Engineer: The target is an FCP1 homology domain-containing protein from the Patescibacteria group: MYEPINEGAIVDLGNVIIAHWLTNTSPENFHTINYNAIPEVPNAMESLRIICDKFSGNITVAYNATNVAEQKIQAWLMTHSFFERTGISPDRVIRSTTGRDKTQYINQETLTNRGTTIVVDDRLEVLNFFVEKVKNLFLFHPQQSEVEEFNHTETLSHVIVVHDWINVISSI

The starting design is a 79-residue minibinder: MFTEKEKRKLYKLFQKFIKWAAEPGDKEDSKKFDKLFKEFMKYFRKFYKYYKKNPPAYRKFMKALRSGDDDDLERFLRR

Co-folded model of the target and the binder:
């Protein structure tokens, strides 16, 4: 008899794990910079290890990227020892299709291992998809424009604004 | 099941992929490396599935992959 996993996480990559905000480069131009030099978001790897252990590996890292960005991202993960440091399987780092914010991950989770209790993303647009589907929605280190938009949308009552990974870990 | 020949292949693919992927380039460069990227990921996923239940062996091989030092690879492969 198989019991479904009742707890799990979906975590964004850009500005949640890889500190893209420290570049002066938009995502479509990431091929023009030394992507490998972009630092880890403070405490991201350690926090992802805690979450991975807490949920017995039911953690998915989701990102939207061009083909070029995907290659750079995978190289970044390997050179920064992401898989060793977090315990997250390479099969759980999933590139989403353009124009389809994270919805494909929900379908995968419901077909194989149901249970997502945490979503961490820096975009309200993404978190809004999970409203009333996931227990804890963390709006991670949002840009000012996201905060302003947050202040006058009904999504405000459904998300927890956090400014760093320490806030995330203390809230779960 | 992950043979010495496969380990050497993954090692060589890793060196090529990481060198290419870590440095600045342009969109046409990524097209040249699409086949290499796909082949590397195929071997890396196979490697991970084989070693996921043996963290010390996984860490030793990843150390050799990241160093790019042939002596580190040979030490990992030697009995």
């Amino acid at each position: 008899m198989y019991e479904p996993i009742n707890e799990g996480a979906i975590v964004d990559l850009g500005n949640v794990i890889i500190a893209h905000w420290l570049t002066n480069t938009s995502p479509e131009n990431f091929h023009t910079i030394n992507y490998n030099a972009i630092p880890e978001v403070p405490n991201a790897m350690e926090s992802l290890r805690i979450i991975c252990d807490k949920f017995s590996g039911n953690i998915t890292v989701a990102y939207n990227a061009t083909n070029v960005a995907e290659q750079k991202i995978q190289a970044w993960l390997m050179t920064h020892s992401f898989f060793e440091r977090t315990g997250i399987s390479p099969d759980r780092v999933i590139r989403s299709t353009t124009g389809r914010d994270k919805t494909q991950y929900i379908n995968q989770e419901t077909l194989t291992n149901r249970g997502t209790t945490i979503v961490v993303d820096d975009r309200l647009e993404v978190l809004n998809f999970f409203v009333e589907k996931v227990k804890n929605l963390f709006l991670f280190h949002p840009q000012q424009s996201e905060v302003e938009e947050f202040n006058h949308t009904e999504t405000l009552s459904h998300v927890i604004v956090v400014h760093d990974w320490i806030n995330v870990i203390s809230s779960i | 099941m992950f043979t010495e020949k496969e380990k050497r292949k993954l090692y060589k693919l890793f060196q090529k992929f990481i060198k290419w992927a870590a440095e600045p380039g342009d969109k046409e460069d990524s097209k040249k490396f699409d086949k290499l990227f796909k082949e590397f990921m195929k071997y890396f996923r196979k490697f991970y599935k084989y070693y996921k239940k043996n963290p010390p062996a996984y860490r030793k091989f990843m150390k050799a992959l990241r160093s790019g030092d042939d002596d580190d690879l040979e030490r990992f492969l030697r009995r």

How does it sit?

Analyst: Binder helices 1 and 2 cover a largely helical patch of the target, with F17 and F37 against target Q71 and Q74, and F14, F40, M41 and F44 around target M78. The loop between them reaches target H31, while binder R45 and R66 form salt bridges with target D91 and E84. All structures and binding effects here are computed, not measured, and may be mistaken.

Engineer: Does P55→M make it a weaker binder?

Analyst: It is predicted to be stronger, in fact, and becomes the incumbent, the design to beat. Neither residue touches the target steadily, so contacts don't explain the gain. Replacing proline may favour helix 3.

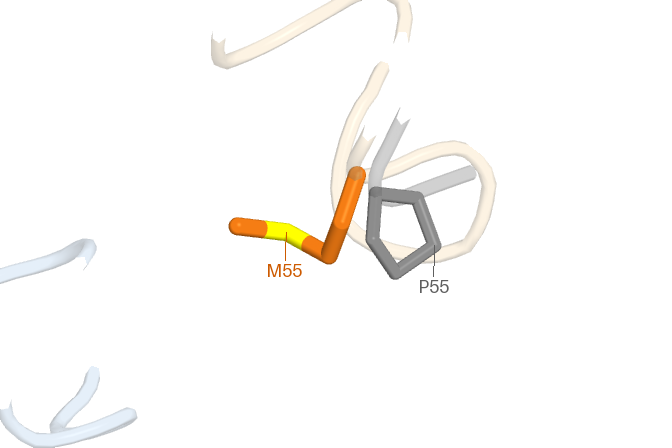
P55→M, with no target residue near enough to draw; close-ups show old side chains gray, new ones orange and target residues blue. In every panel, a dashed line is a polar contact in that particular model; the discussion ignores those that don't recur across predictions.

Engineer: Does K27→Y/R45→D improve binding, or is it a liability?

Analyst: A large predicted liability. Loop residue 27 leaves target H31 and only grazes V68. In helix 2, aspartate gives up the salt bridge and puts a negative charge near target D91. That could be costly, but the edits' shares can't be separated.

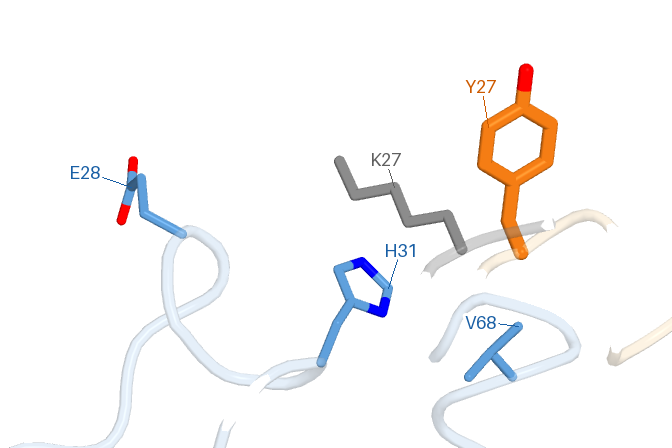
K27→Y with target E28, H31 and V68.

Engineer: What's the verdict on I18→M/D34→N?

Analyst: Favourable: modelled binding improves, and both edits carry forward. In helix 1, flexible M18 keeps target A75 and also reaches M78. In helix 2, N34 sheds a charge and brushes target N67 and Q71. Binder W20 trades its packing for a hydrogen bond to Q71. Either edit could be responsible.

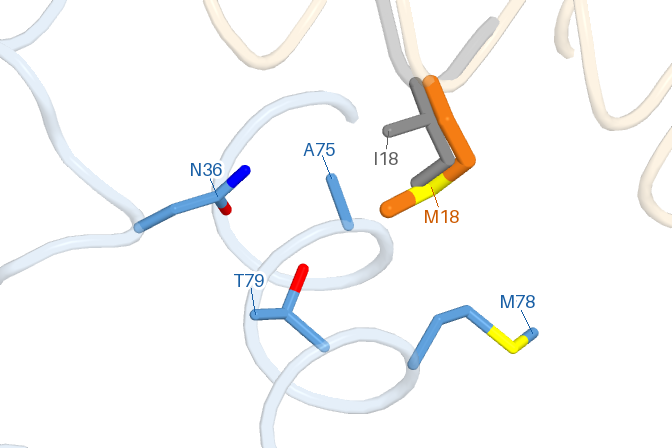
I18→M with target N36, A75, M78 and T79.

Engineer: Predict the consequence of P24→L for target engagement.

Analyst: Probably weaker engagement. The loop proline rests on target T32, whereas leucine finds no steady partner. Backbone hydrogen bonds from binder E23 and G25 to target K72 and H31 also disappear, suggesting proline's rigidity helps shape the loop.

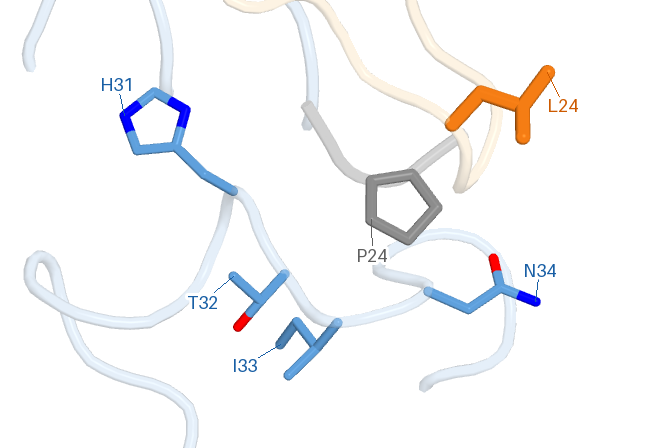
P24→L with target H31, T32, I33 and N34.

Engineer: Is the F40→E mutant a stronger binder?

Analyst: No, it is predicted to be far weaker. F40 in helix 2 lies against target M78, and the mutant can't be placed reliably on the target. Burying a charge in that nonpolar cluster is the likely problem.

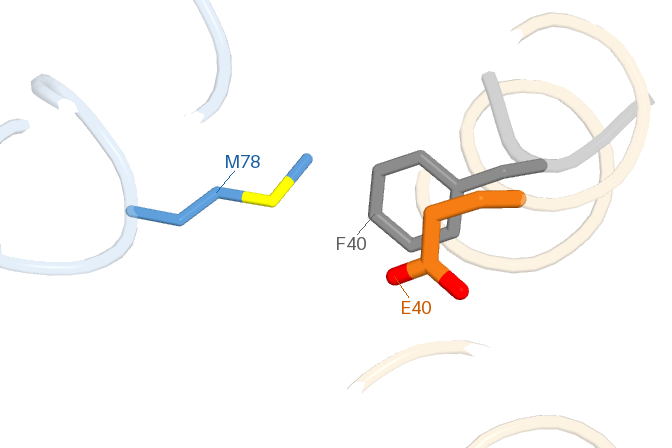
F40→E with target M78.

Engineer: I only have budget for mutants that improve binding. Does W20→Y/F44→W qualify?

Analyst: It doesn't; expected binding goes down. Y20 in helix 1 loses the hydrogen bond to target Q71 and just skims K72. W44 in helix 2 keeps target M78, F83 and P90, so its extra bulk finds no new partner. Neither edit can be blamed alone.

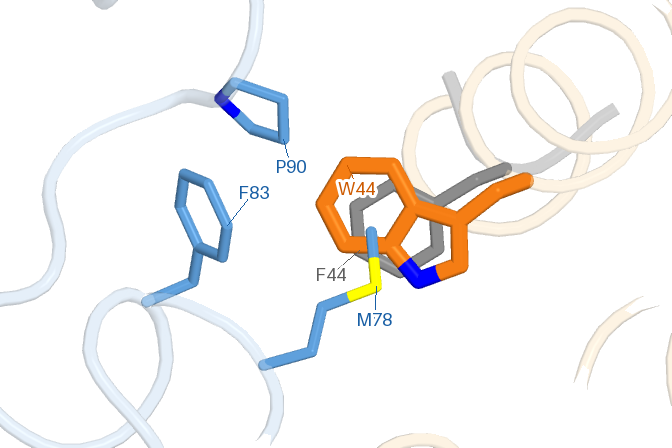
F44→W with target M78, F83 and P90.

Engineer: Might R66→W weaken binding?

Analyst: Yes, the prediction is a weaker binder. From helix 3, arginine hydrogen-bonds to target S81 and the M78 backbone, and pairs with E84. Tryptophan leans on target M78 and T79, which apparently can't replace that polar network.

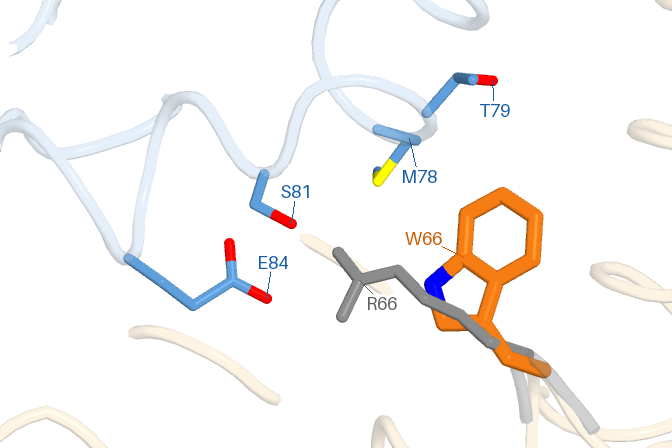
R66→W with target M78, T79, S81 and E84.

Engineer: Is F44→L an improvement or a liability?

Analyst: A severe liability, as modelled. Leucine keeps target M78 but loses F83 and P90, and binder K27 slips off target H31. The site seems to need more reach than leucine offers.

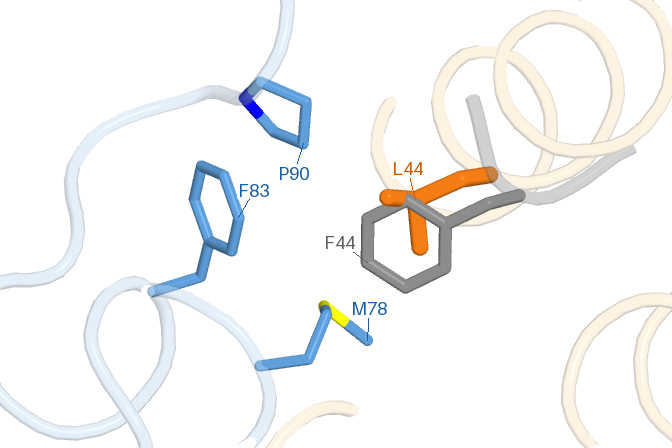
F44→L with target M78, F83 and P90.

Engineer: And the verdict on R66→M?

Analyst: Unfavourable, with weaker predicted binding. Methionine is long and flexible like arginine, but lacks its charge and side-chain hydrogen-bond donors. It touches only target T79, so length alone seems insufficient.

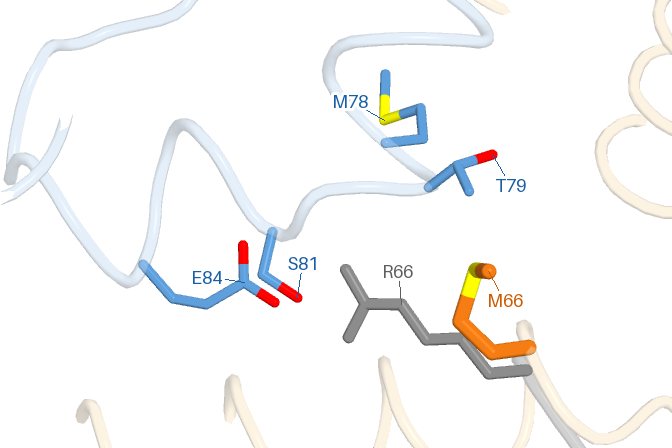
R66→M with target M78, T79, S81 and E84.

Engineer: What would R66→H do to engagement?

Analyst: Probably weaken it. Histidine retains the hydrogen bond to the target's M78 backbone but, shorter and mostly neutral, misses S81 and E84. All three replacements lose those partners, which suggests they are what makes arginine valuable.

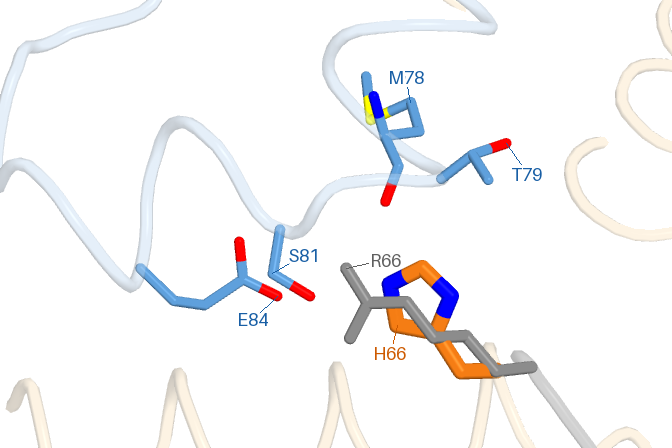
R66→H with target M78, T79, S81 and E84.

Engineer: Does the F33→Q mutant bind more strongly?

Analyst: Yes, by prediction, and it is the new incumbent. Phenylalanine in helix 2 hardly meets target Q71, while glutamine hydrogen-bonds to it, plausibly a better match for an amide. Binder W20 returns to packing on Q71, and D26 and K27 settle on target H31 and V68, though two backbone bonds to K72 are lost.

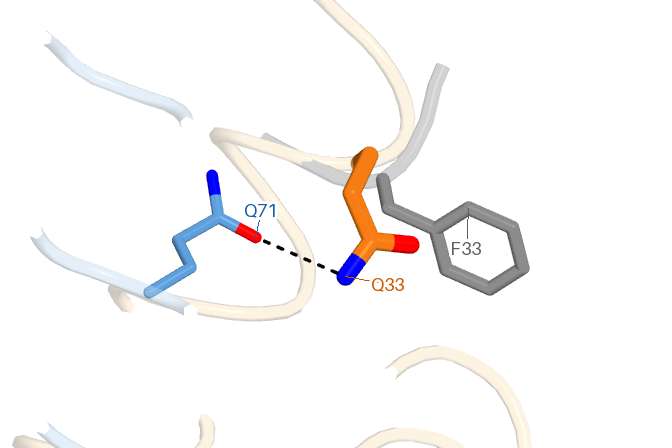
F33→Q with target Q71.

Engineer: Does A21→S earn a place in my budget?

Analyst: It doesn't; computed binding is about flat, so alanine stays. At the end of helix 1, it lightly touches target N36 and A75. Serine adds a hydrogen bond to N36, perhaps only replacing bonds to water.

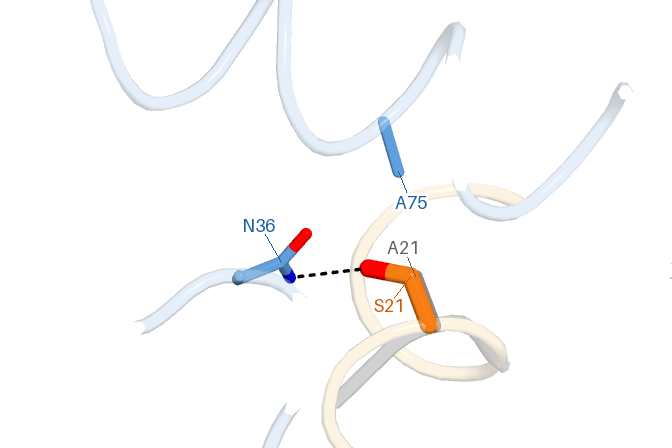
A21→S with target N36 and A75.

Engineer: Would K27→T/F37→D leave a weaker binder?

Analyst: Yes, a far weaker one is predicted, with no dependable binding arrangement. In the incumbent, K27 rests on target V68, and F37 in helix 2 spans target E70, Q71 and Q74. Swapping that ring for a negative charge beside E70 is the likelier cause, but neither edit is isolated.

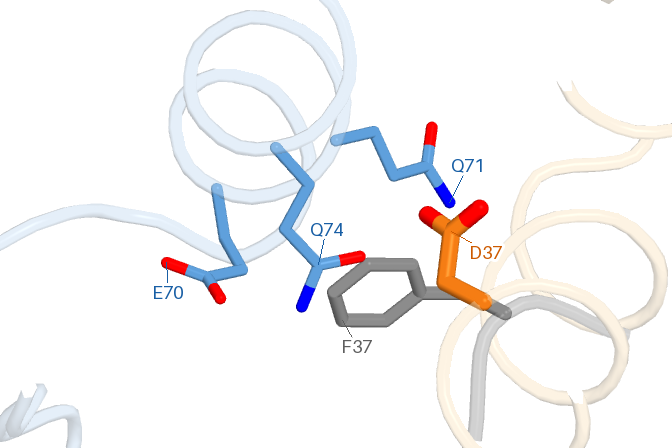
F37→D with target E70, Q71 and Q74.

Engineer: Does F44→L/D72→A help or hurt?

Analyst: It is expected to hurt. L44 holds target M78 and P90 but again misses F83. Binder position 72, in helix 4, has no steady target contact either way. The drop is milder than with F44→L alone, but the incumbent has changed too, so D72→A can't take credit.

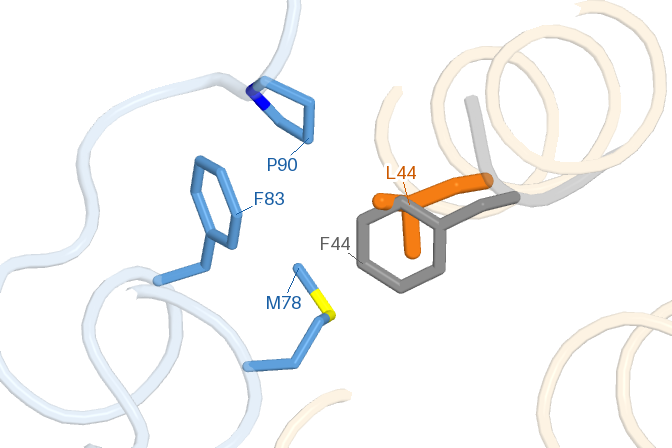
F44→L with target M78, F83 and P90.

Engineer: What's your verdict on F14→Y/W20→Q?

Analyst: Neutral. Predicted binding is essentially unchanged, and the incumbent stands. In helix 1, Y14 meets target M78 as phenylalanine does. Q20 exchanges packing on target V68, Q71 and K72 for a hydrogen bond to Q71. Binder Q33 loses its own bond there while the backbone bonds to K72 return, so gains and losses may cancel.

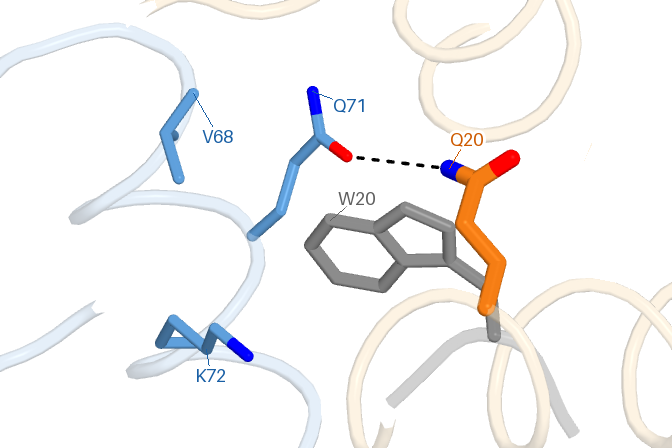
W20→Q with target V68, Q71 and K72.

Engineer: Which design comes out best?

Analyst: The one with I18→M/F33→Q/D34→N/P55→M, predicted to bind far better than the start, with a confidently modelled interface: MFTEKEKRKLYKLFQKFMKWAAEPGDKEDSKKQNKLFKEFMKYFRKFYKYYKKNMPAYRKFMKALRSGDDDDLERFLRR

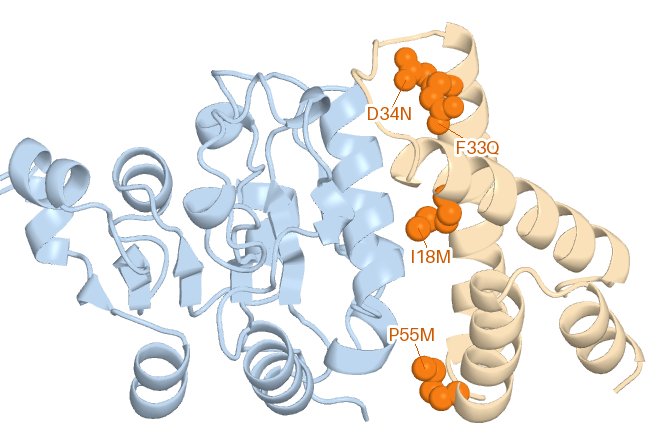
The final complex, target pale blue and binder pale orange, with side chains that differ from the start as orange spheres.

Engineer: So what does this target want from a binder?

Analyst: The predictions favour nonpolar side chains around target M78, supplied by binder F14, M18, F40 and F44, with phenylalanine at 44 also reaching F83 and P90. Binder F17 and F37 lay rings across target Q71 and Q74, while the amides of Q33 and N34 hydrogen-bond to Q71. They favour arginine at binder 66 for target S81 and E84, probably arginine at 45 for D91, proline at 24, and methionine over proline at 55.

They argue against a negative charge at binder 40, leucine at 24 or 44, and tryptophan, methionine or histidine at 66. Acids at 37 and 45 also look risky, though that evidence comes only from paired edits.